Nanobody edits against a DUF211 domain-containing protein

The target was a DUF211 domain-containing protein from the TACK group.

Target sequence: MTMKKAKISLKFEADDKRITSTIFKSLSPDNVNIPKELSFNFKLSNNCVNLQVATENDLETLISTVREVLDNMGLCVQTIMVNNNNGKN

Starting nanobody (VHH) sequence: QVQLQESGGGLVAAGGSLRLSCAASGNTDGVLTVGWYRQAPGKERELVASIEINGRTDYADSVKGRFTISRDNAKNTVYLAMASLKPEDTAVYYCAAGPVYSYNGPPLPEEDYDYWGQGTQVTVSS

The two are predicted to dock like this:
């Protein structure tokens, strides 16, 4: 009866510091809404964004929050890729 | 790189007040959280208070109600206002900063703070 915790860890790494910095800023505390049921650790280290999200008892909120984080990252990547997506066939 | 410079330490009588400042310079984009640590002689360094870029604060139980951390983002400076000082508050106070953030979790480990000041002495006399 002690299996009630779950954690998802995300690591985003890129060679270009501008990409990593943009992703980091998009996920900073002013840009995300963290549900009170979750604990959240967030760190930029070199070219690496590390995110840990955990719950004591609410897997659905954990999964939906991670989905929102990934959606935000996807939007940032699409913006970067649109600016660079000319000249390649 | 971020450079941190503490100021405001000194000698104060018990019951008195001091305000410490931590000025950040360099590439401050990565400064999400600033913490004040202190180390008394013969003791391990301990977190006193922390403040995040959005203004959320946390305090050690031993200083709640006496110490206030605040942040002036325009000056890239974090303050620690210390009131009702006790001889037990005597320590070297260090400012630490990093591109780290924690919500509803345990306090950030000391290892997550990438940048450290050189420290400022606070001495509280009887």
């Amino acid at each position: 009866m002690t299996m009630k915790k779950a954690k998802i860890s995300l690591k985003f790494e890129a060679d270009d510091k501008r990409i990593t910095s943009t992703i980091f800023k998009s996920l900073s505390p002013d840009n995300v809404n963290i549900p009170k049921e979750l604990s959240f650790n967030f760190k930029l280290s070199n070219n690496c964004v590390n995110l840990q999200v955990a719950t004591e008892n609410d897997l659905e909120t954990l999964i939906s929050t991670v989905r929102e984080v990934l959606d935000n990252m996807g939007l940032c990547v699409q913006t970067i890729m649109v600016n660079n997506n000319n000249g390649k066939n | 790189q971020v450079q941190l410079q503490e100021s405001g330490g000194g000698l104060v009588a018990a019951g008195g007040s001091l305000r410490l400042s931590c000025a950040a310079s360099g590439n401050t984009d990565g400064v999400l959280t600033v913490g004040w640590y202190r180390q008394a002689p013969g003791k391990e360094r301990e977190l006193v208070a922390s403040i995040e870029i959005n203004g959320r604060t946390d305090y050690a139980d031993s200083v709640k109600g006496r110490f206030t951390i605040s942040r002036d983002n325009a000056k890239n400076t974090v303050y620690l206002a210390m009131a009702s000082l006790k001889p037990e508050d005597t320590a070297v106070y260090y400012c630490a900063a990093g591109p780290v953030y924690s919500y509803n979790g345990p306090p950030l480990p000391e290892e997550d703070y990438d940048y450290w000041g050189q420290g400022t002495q606070v001495t509280v006399s009887s």

All structures and binding effects here were computed rather than measured, so however plausible, they remain predictions.

Trial 1. The CDR3 edit G105D (numbering is sequential along each chain) was predicted to be deleterious. The glycine had only grazed target S39, yet with aspartate the binder could not be placed reliably. The loop may have needed glycine's flexibility or tolerated the added charge poorly. The starting design remained the incumbent, the best so far.

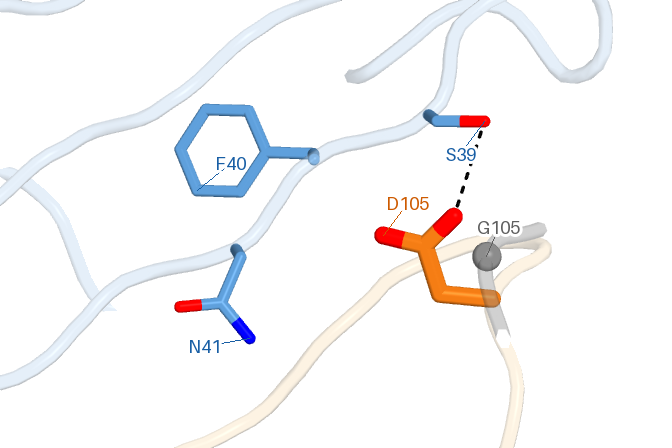
G105D near target S39, F40 and N41, with the old side chain gray, the new one orange and target residues blue. Each close-up shows one of several predicted models, with close polar atoms joined by dashes; a bond that most other predictions lack is treated as absent in the text.

Trial 2. With P99G/Y101F in CDR3, the modelled interface deteriorated. Binder P99 had rested against target L44 and shared a backbone hydrogen bond with it, while binder Y101 had packed against target P29, F40 and F42 and bonded to the F42 backbone. The variant had no dependable binding mode and was dropped. A looser backbone, the missing hydroxyl or both could have been responsible.

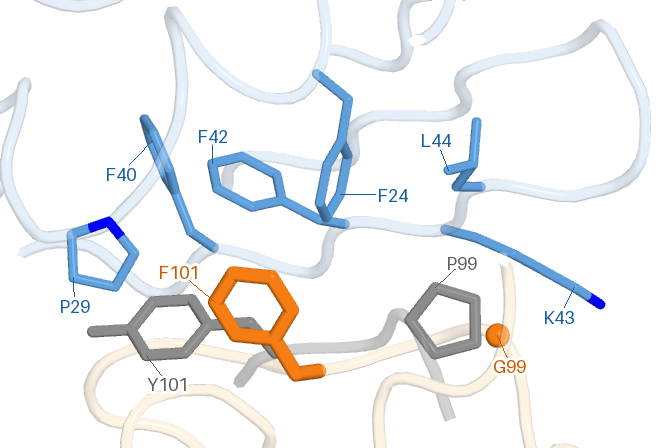
P99G/Y101F among target F24, P29, F40, F42, K43 and L44.

Trial 3. S102Y in CDR3 was predicted to be deleterious. The serine had hydrogen-bonded to N41 on a target strand, and with tyrosine the binder's placement became uncertain. A bulky ring probably could not put its hydroxyl where the short serine had. The incumbent stood.

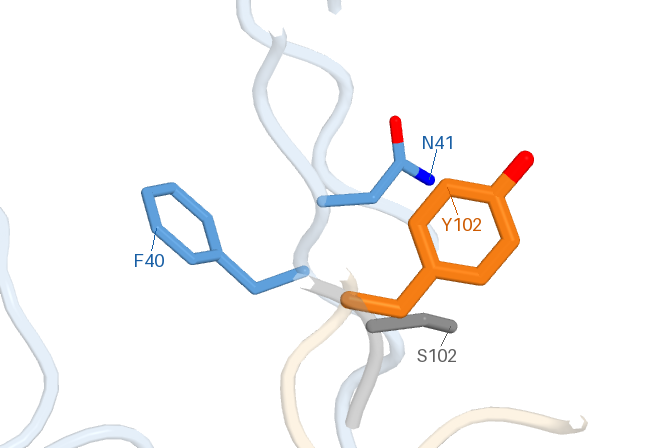
S102Y beside target F40 and N41.

Trial 4. The modelled interface deteriorated under the CDR3 pair N104G/D112P. Binder N104 had hydrogen-bonded to the backbone of target K36 and L38 and touched S39, and binder D112 had formed a salt bridge with target K43. Neither replacement could supply those polar side-chain interactions, which may explain why no convincing complex emerged. Both edits were discarded, their separate costs unknown.

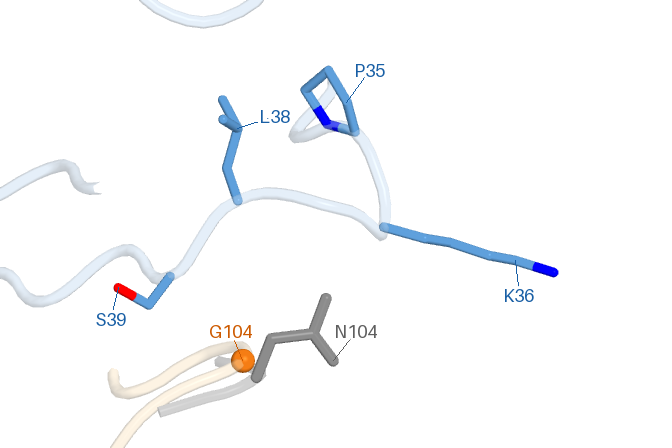
N104G near target P35, K36, L38 and S39.

Trial 5. L32W in CDR1 was predicted to be neutral. Leucine had lain against target F24 and F42. Tryptophan kept F24 and reached target K25, S28 and P29, but gave up F42, and binder Y101 lost its packing against target F40. The larger side chain apparently traded one set of contacts for another of similar worth, and L32 stayed.

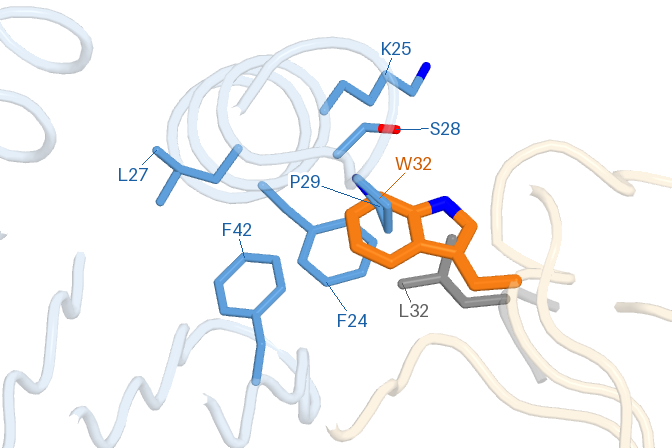
L32W with target F24, K25, S28, P29 and F42.

Trial 6. Y103P in CDR3 made the modelled interface deteriorate. The tyrosine had leaned on target I34 while its backbone paired with that of target F40. With proline, no trustworthy arrangement was found. Its short ring may have offered I34 too little, or constrained the loop unfavorably. The starting design was still the incumbent.

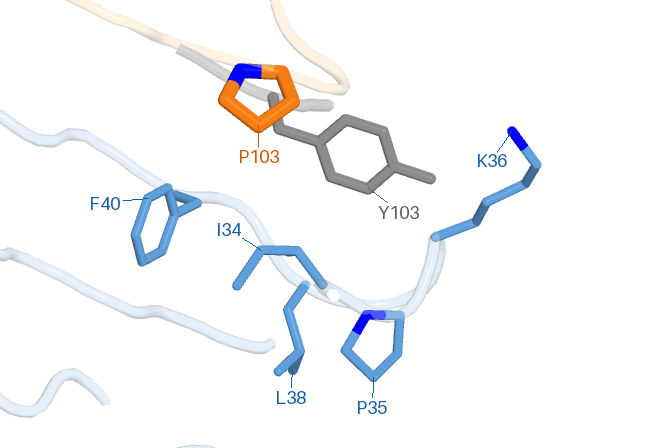
Y103P near target I34, P35, K36, L38 and F40.

Trial 7. With P99R, the modelled interface improved. Arginine preserved the backbone hydrogen bond and packing with target L44 and also reached target F24, although binder Y101 lost contact with target F40. The gain may have come from the added packing or from releasing proline's constraint on the backbone, and no salt bridge pointed to a role for the charge. This variant became the incumbent.

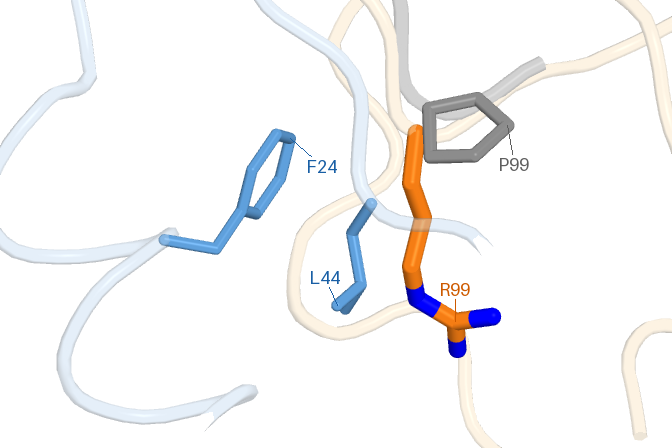
P99R beside target F24 and L44.

Trial 8. Y101T/Y103P was predicted to be deleterious. Binder T101 still touched target P29 and F42, and both edited positions kept their backbone hydrogen bonds. However, P103 lay against target F40 instead of I34. Elsewhere, binder R99 left target F24 and binder D114 lost a salt bridge with target K43, while binder N104 gained a bond to the target P35 backbone. Backbone pairing evidently could not make up for removing two large side chains, and the pair was dropped.

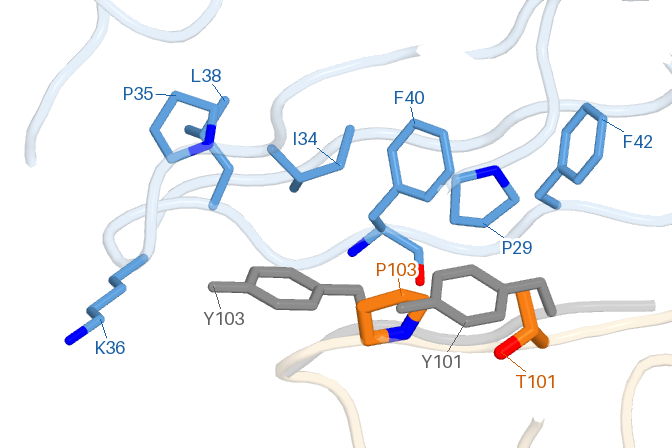
Y101T/Y103P among target P29, I34, L38, F40 and F42.

Trial 9. Y103I was predicted to be beneficial. Like tyrosine, isoleucine packed against target I34 and paired with the F40 backbone. The gains appeared at binder Y101, which now hydrogen-bonded to the backbone of target L27 and touched S28 and F40, though binder L32 lost target F42. The β-branched isoleucine favors an extended backbone and may have helped seat Y101. It joined R99 in the incumbent.

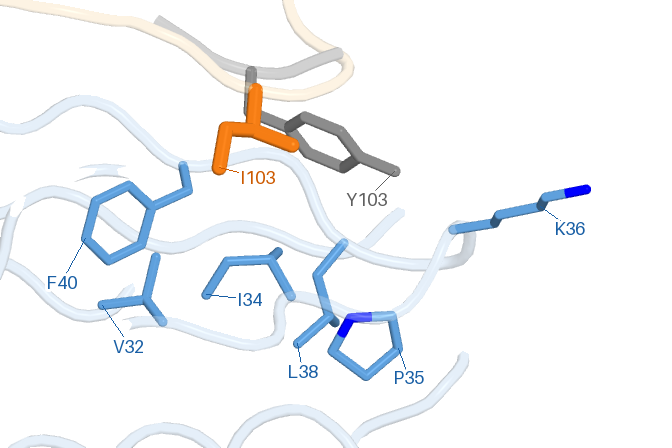
Y103I with target V32, I34, P35, L38 and F40.

Trial 10. The modelled interface deteriorated sharply with Y101F/N104F. In the incumbent, Y101 had hydrogen-bonded to the backbone of target L27, and N104 to that of target P35 and L38. Phenylalanine side chains can form none of these bonds, and the variant could not be positioned with confidence. Losing polar anchors was a likely cause, though the two edits could not be separated. Neither was kept.

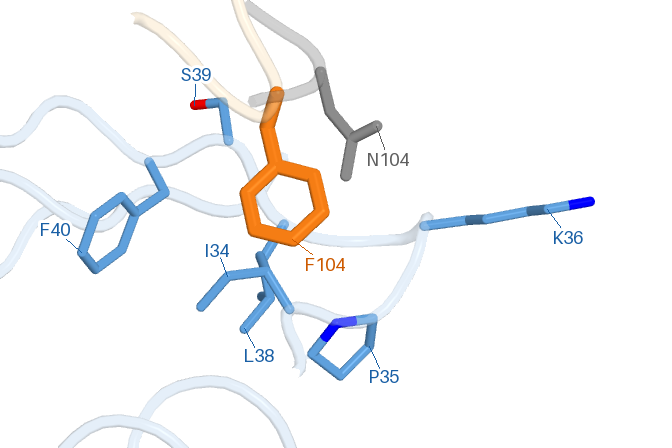
N104F, with the variant laid onto the earlier design's pose, near target I34, P35, K36, L38, S39 and F40.

Trial 11. V100T/L108P in CDR3 left the modelled interface about as good as before. Threonine, similar in shape to valine, stayed against target K43 and added a hydrogen bond to the target F42 backbone. Binder position 108 only brushed target N41 with either residue. Other contacts shifted both ways, with binder I103 gaining target F40 and binder D114 losing its salt bridge to target K43. The changes seemed to cancel, and the incumbent was retained.

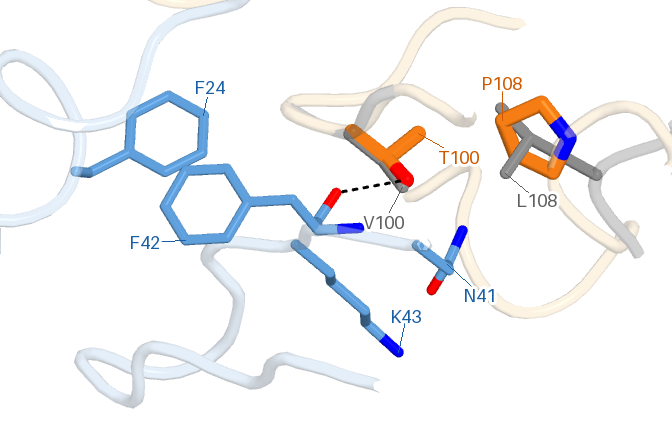
V100T/L108P near target F24, N41, F42 and K43.

Trial 12. Y101M/D112E was predicted to be strongly deleterious. Methionine lacked the flat ring and hydroxyl with which Y101 had engaged target L27, S28, P29, F40 and F42. Glutamate kept the charge of D112, which had bonded to target N41 and K43, but lengthened its reach. No reliable complex resulted, and both edits were discarded. The tyrosine replacement was chemically more drastic, but its share was not isolated.

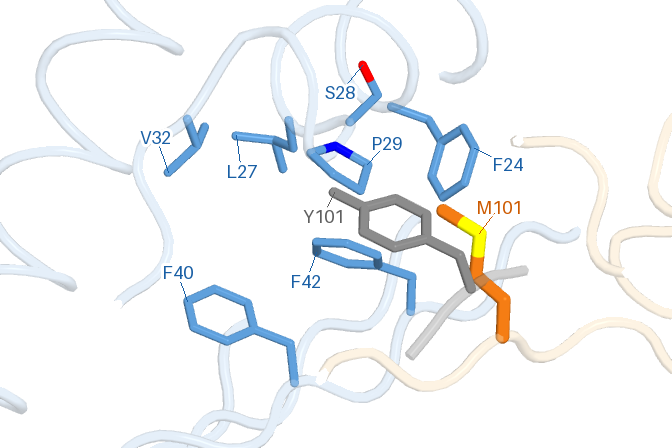
Y101M among target L27, S28, P29, F40 and F42.

Trial 13. G30R/E52Q, in CDR1 and CDR2 respectively, improved the modelled interface. Glycine had scarcely reached target F24, whereas arginine packed against it. Binder position 52 had no lasting target contact before or after. Binder L32, N54 and I103 gained packing with target F42, P29 and F40, respectively, while the losses included binder R99's contact with F24 and binder D29's salt bridge with target K25. Better coverage of the nonpolar surface was a plausible explanation, though Q52 could have helped indirectly. Both edits were carried forward.

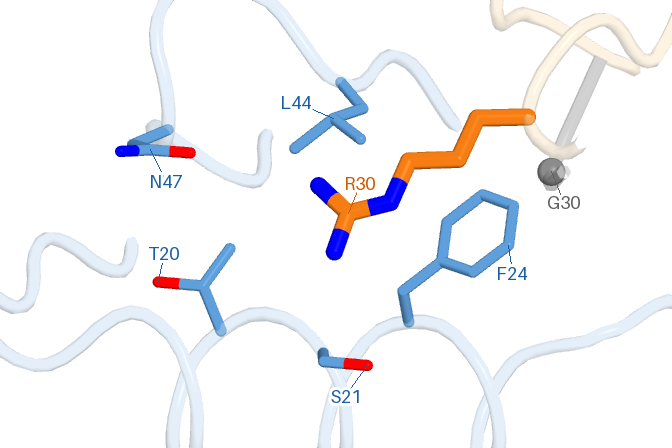
G30R near target T20, S21, F24, L44 and N47.

Trial 14. After P106G in CDR3, the modelled interface deteriorated markedly. Neither residue made a persistent contact with the target, so direct contacts at this position did not explain the result. The binder shifted, however, and its Y101 lost target S28. Proline may have held the loop in a shape that flexible glycine could not maintain. P106 stayed.

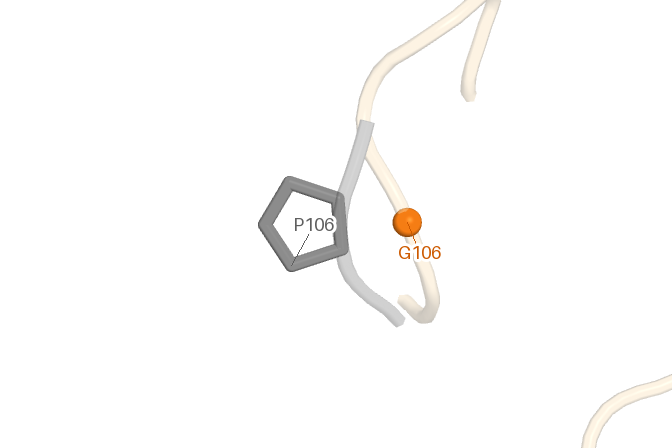
P106G, with the old binder laid onto the new pose and no target residue close enough to draw.

Trial 15. Y101H was predicted to be highly deleterious. Histidine kept the hydrogen bonds to the backbone of target L27 and F42 and still lay against P29, F40 and F42, but no longer packed against L27 or S28. Contacts gained by binder R99, S102 and D112 did not compensate. This single edit suggested that the site needed tyrosine's larger, less polar ring, and that hydrogen bonding alone was insufficient. The incumbent held.

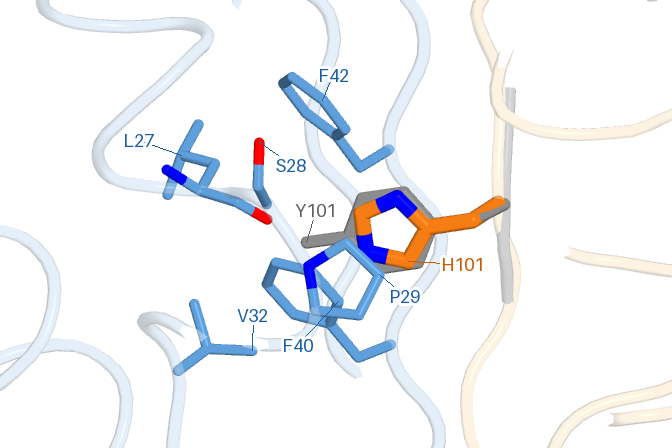
Y101H with target L27, S28, P29, V32, F40 and F42.

Trial 16. L32S/Y101L caused a large deterioration in the modelled interface. Serine removed the nonpolar side chain that had covered target F24 and F42, and leucine offered neither the aromatic face nor the hydroxyl of Y101. The binder found no well-defined position, probably because two neighboring parts of its footprint were weakened together. Neither edit was adopted.

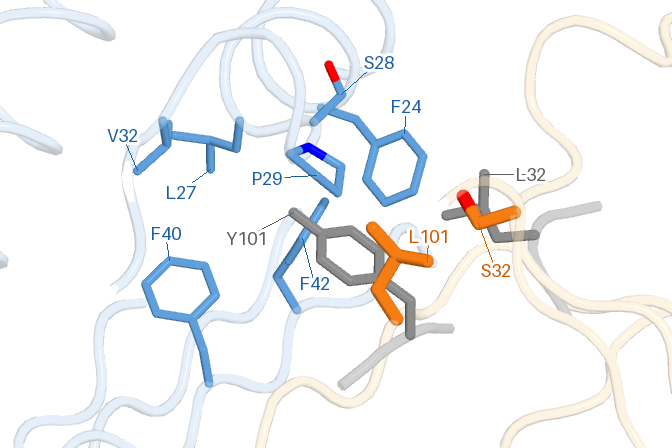
L32S/Y101L among target F24, L27, S28, P29, F40 and F42.

Trial 17. R99S/L108P was predicted to be beneficial. Serine maintained the backbone bond and packing with target L44, and position 108 gave up its marginal contact with target N41. Binder S102 and D114 gained hydrogen bonds to target N41 and S45, respectively, and binder D112 gained packing against target K43. With binder R30 covering target F24, a smaller residue at 99 may have let CDR3 settle along the strand. L108P had also appeared in a neutral pair, but neither edit was tested alone. Both entered the incumbent.

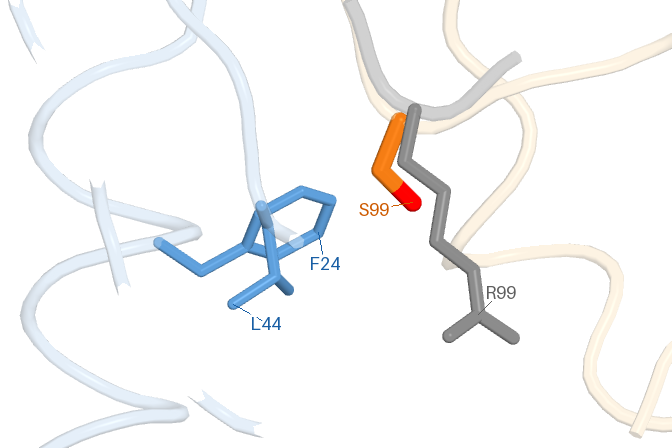
R99S beside target F24 and L44.

Trial 18. N54V in CDR2 was predicted to be neutral. Both asparagine and valine rested against target P29, although with valine binder Y101 lost its packing against target L27. The contact with P29 seemed to accept a polar or nonpolar side chain of about this size, and N54 was retained.

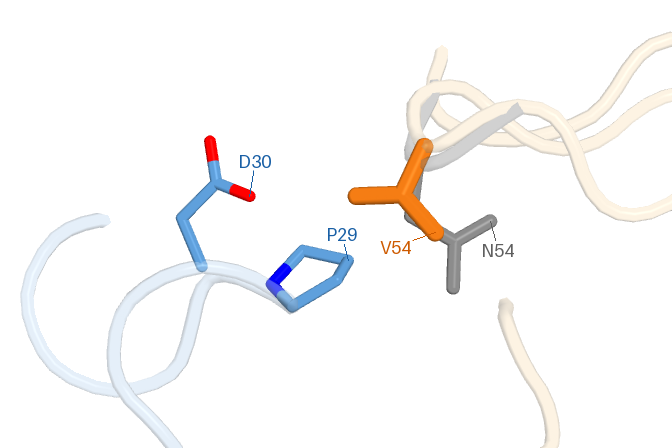
N54V beside target P29 and D30.

The best design overall came from trial 17. It carried G30R/E52Q/P99S/Y103I/L108P relative to the start, and its modelled interface was far better and confidently predicted.

Final sequence: QVQLQESGGGLVAAGGSLRLSCAASGNTDRVLTVGWYRQAPGKERELVASIQINGRTDYADSVKGRFTISRDNAKNTVYLAMASLKPEDTAVYYCAAGSVYSINGPPPPEEDYDYWGQGTQVTVSS

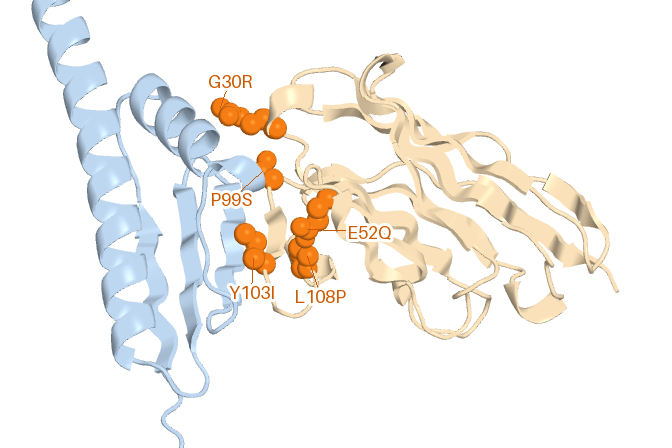
The whole final complex, with the target pale blue, the binder pale orange and side chains that differ from the start as orange spheres.

The predictions favored a binder whose CDR3 ran along the target strand, with positions 99, 101 and 103 making backbone hydrogen bonds to target L44, F42 and F40. Tyrosine was preferred at 101, where it packed between target L27 to P29 and the F40/F42 pair and bonded to the L27 backbone. Every variant replacing it fared worse, though only histidine was tested alone. Position 103 did best with a branched, nonpolar isoleucine against target I34 and F40, while a small serine sufficed at 99 in the final setting.

Around this core, the favored design covered target F24 with binder R30 and a nonpolar residue at 32. Short polar side chains lined the rest: binder S102 for target N41, N104 for the backbone of target P35 and L38, acidic D112 for target K43, and D114 for target S45. The predictions argued against bulk at binder position 102, proline at 103, aspartate at 105 and glycine at 106, and, less certainly because the edits were paired, against replacing N104 or D112. Added contacts alone did not ensure a predicted gain, and even a residue that made no steady target contact could be worth preserving.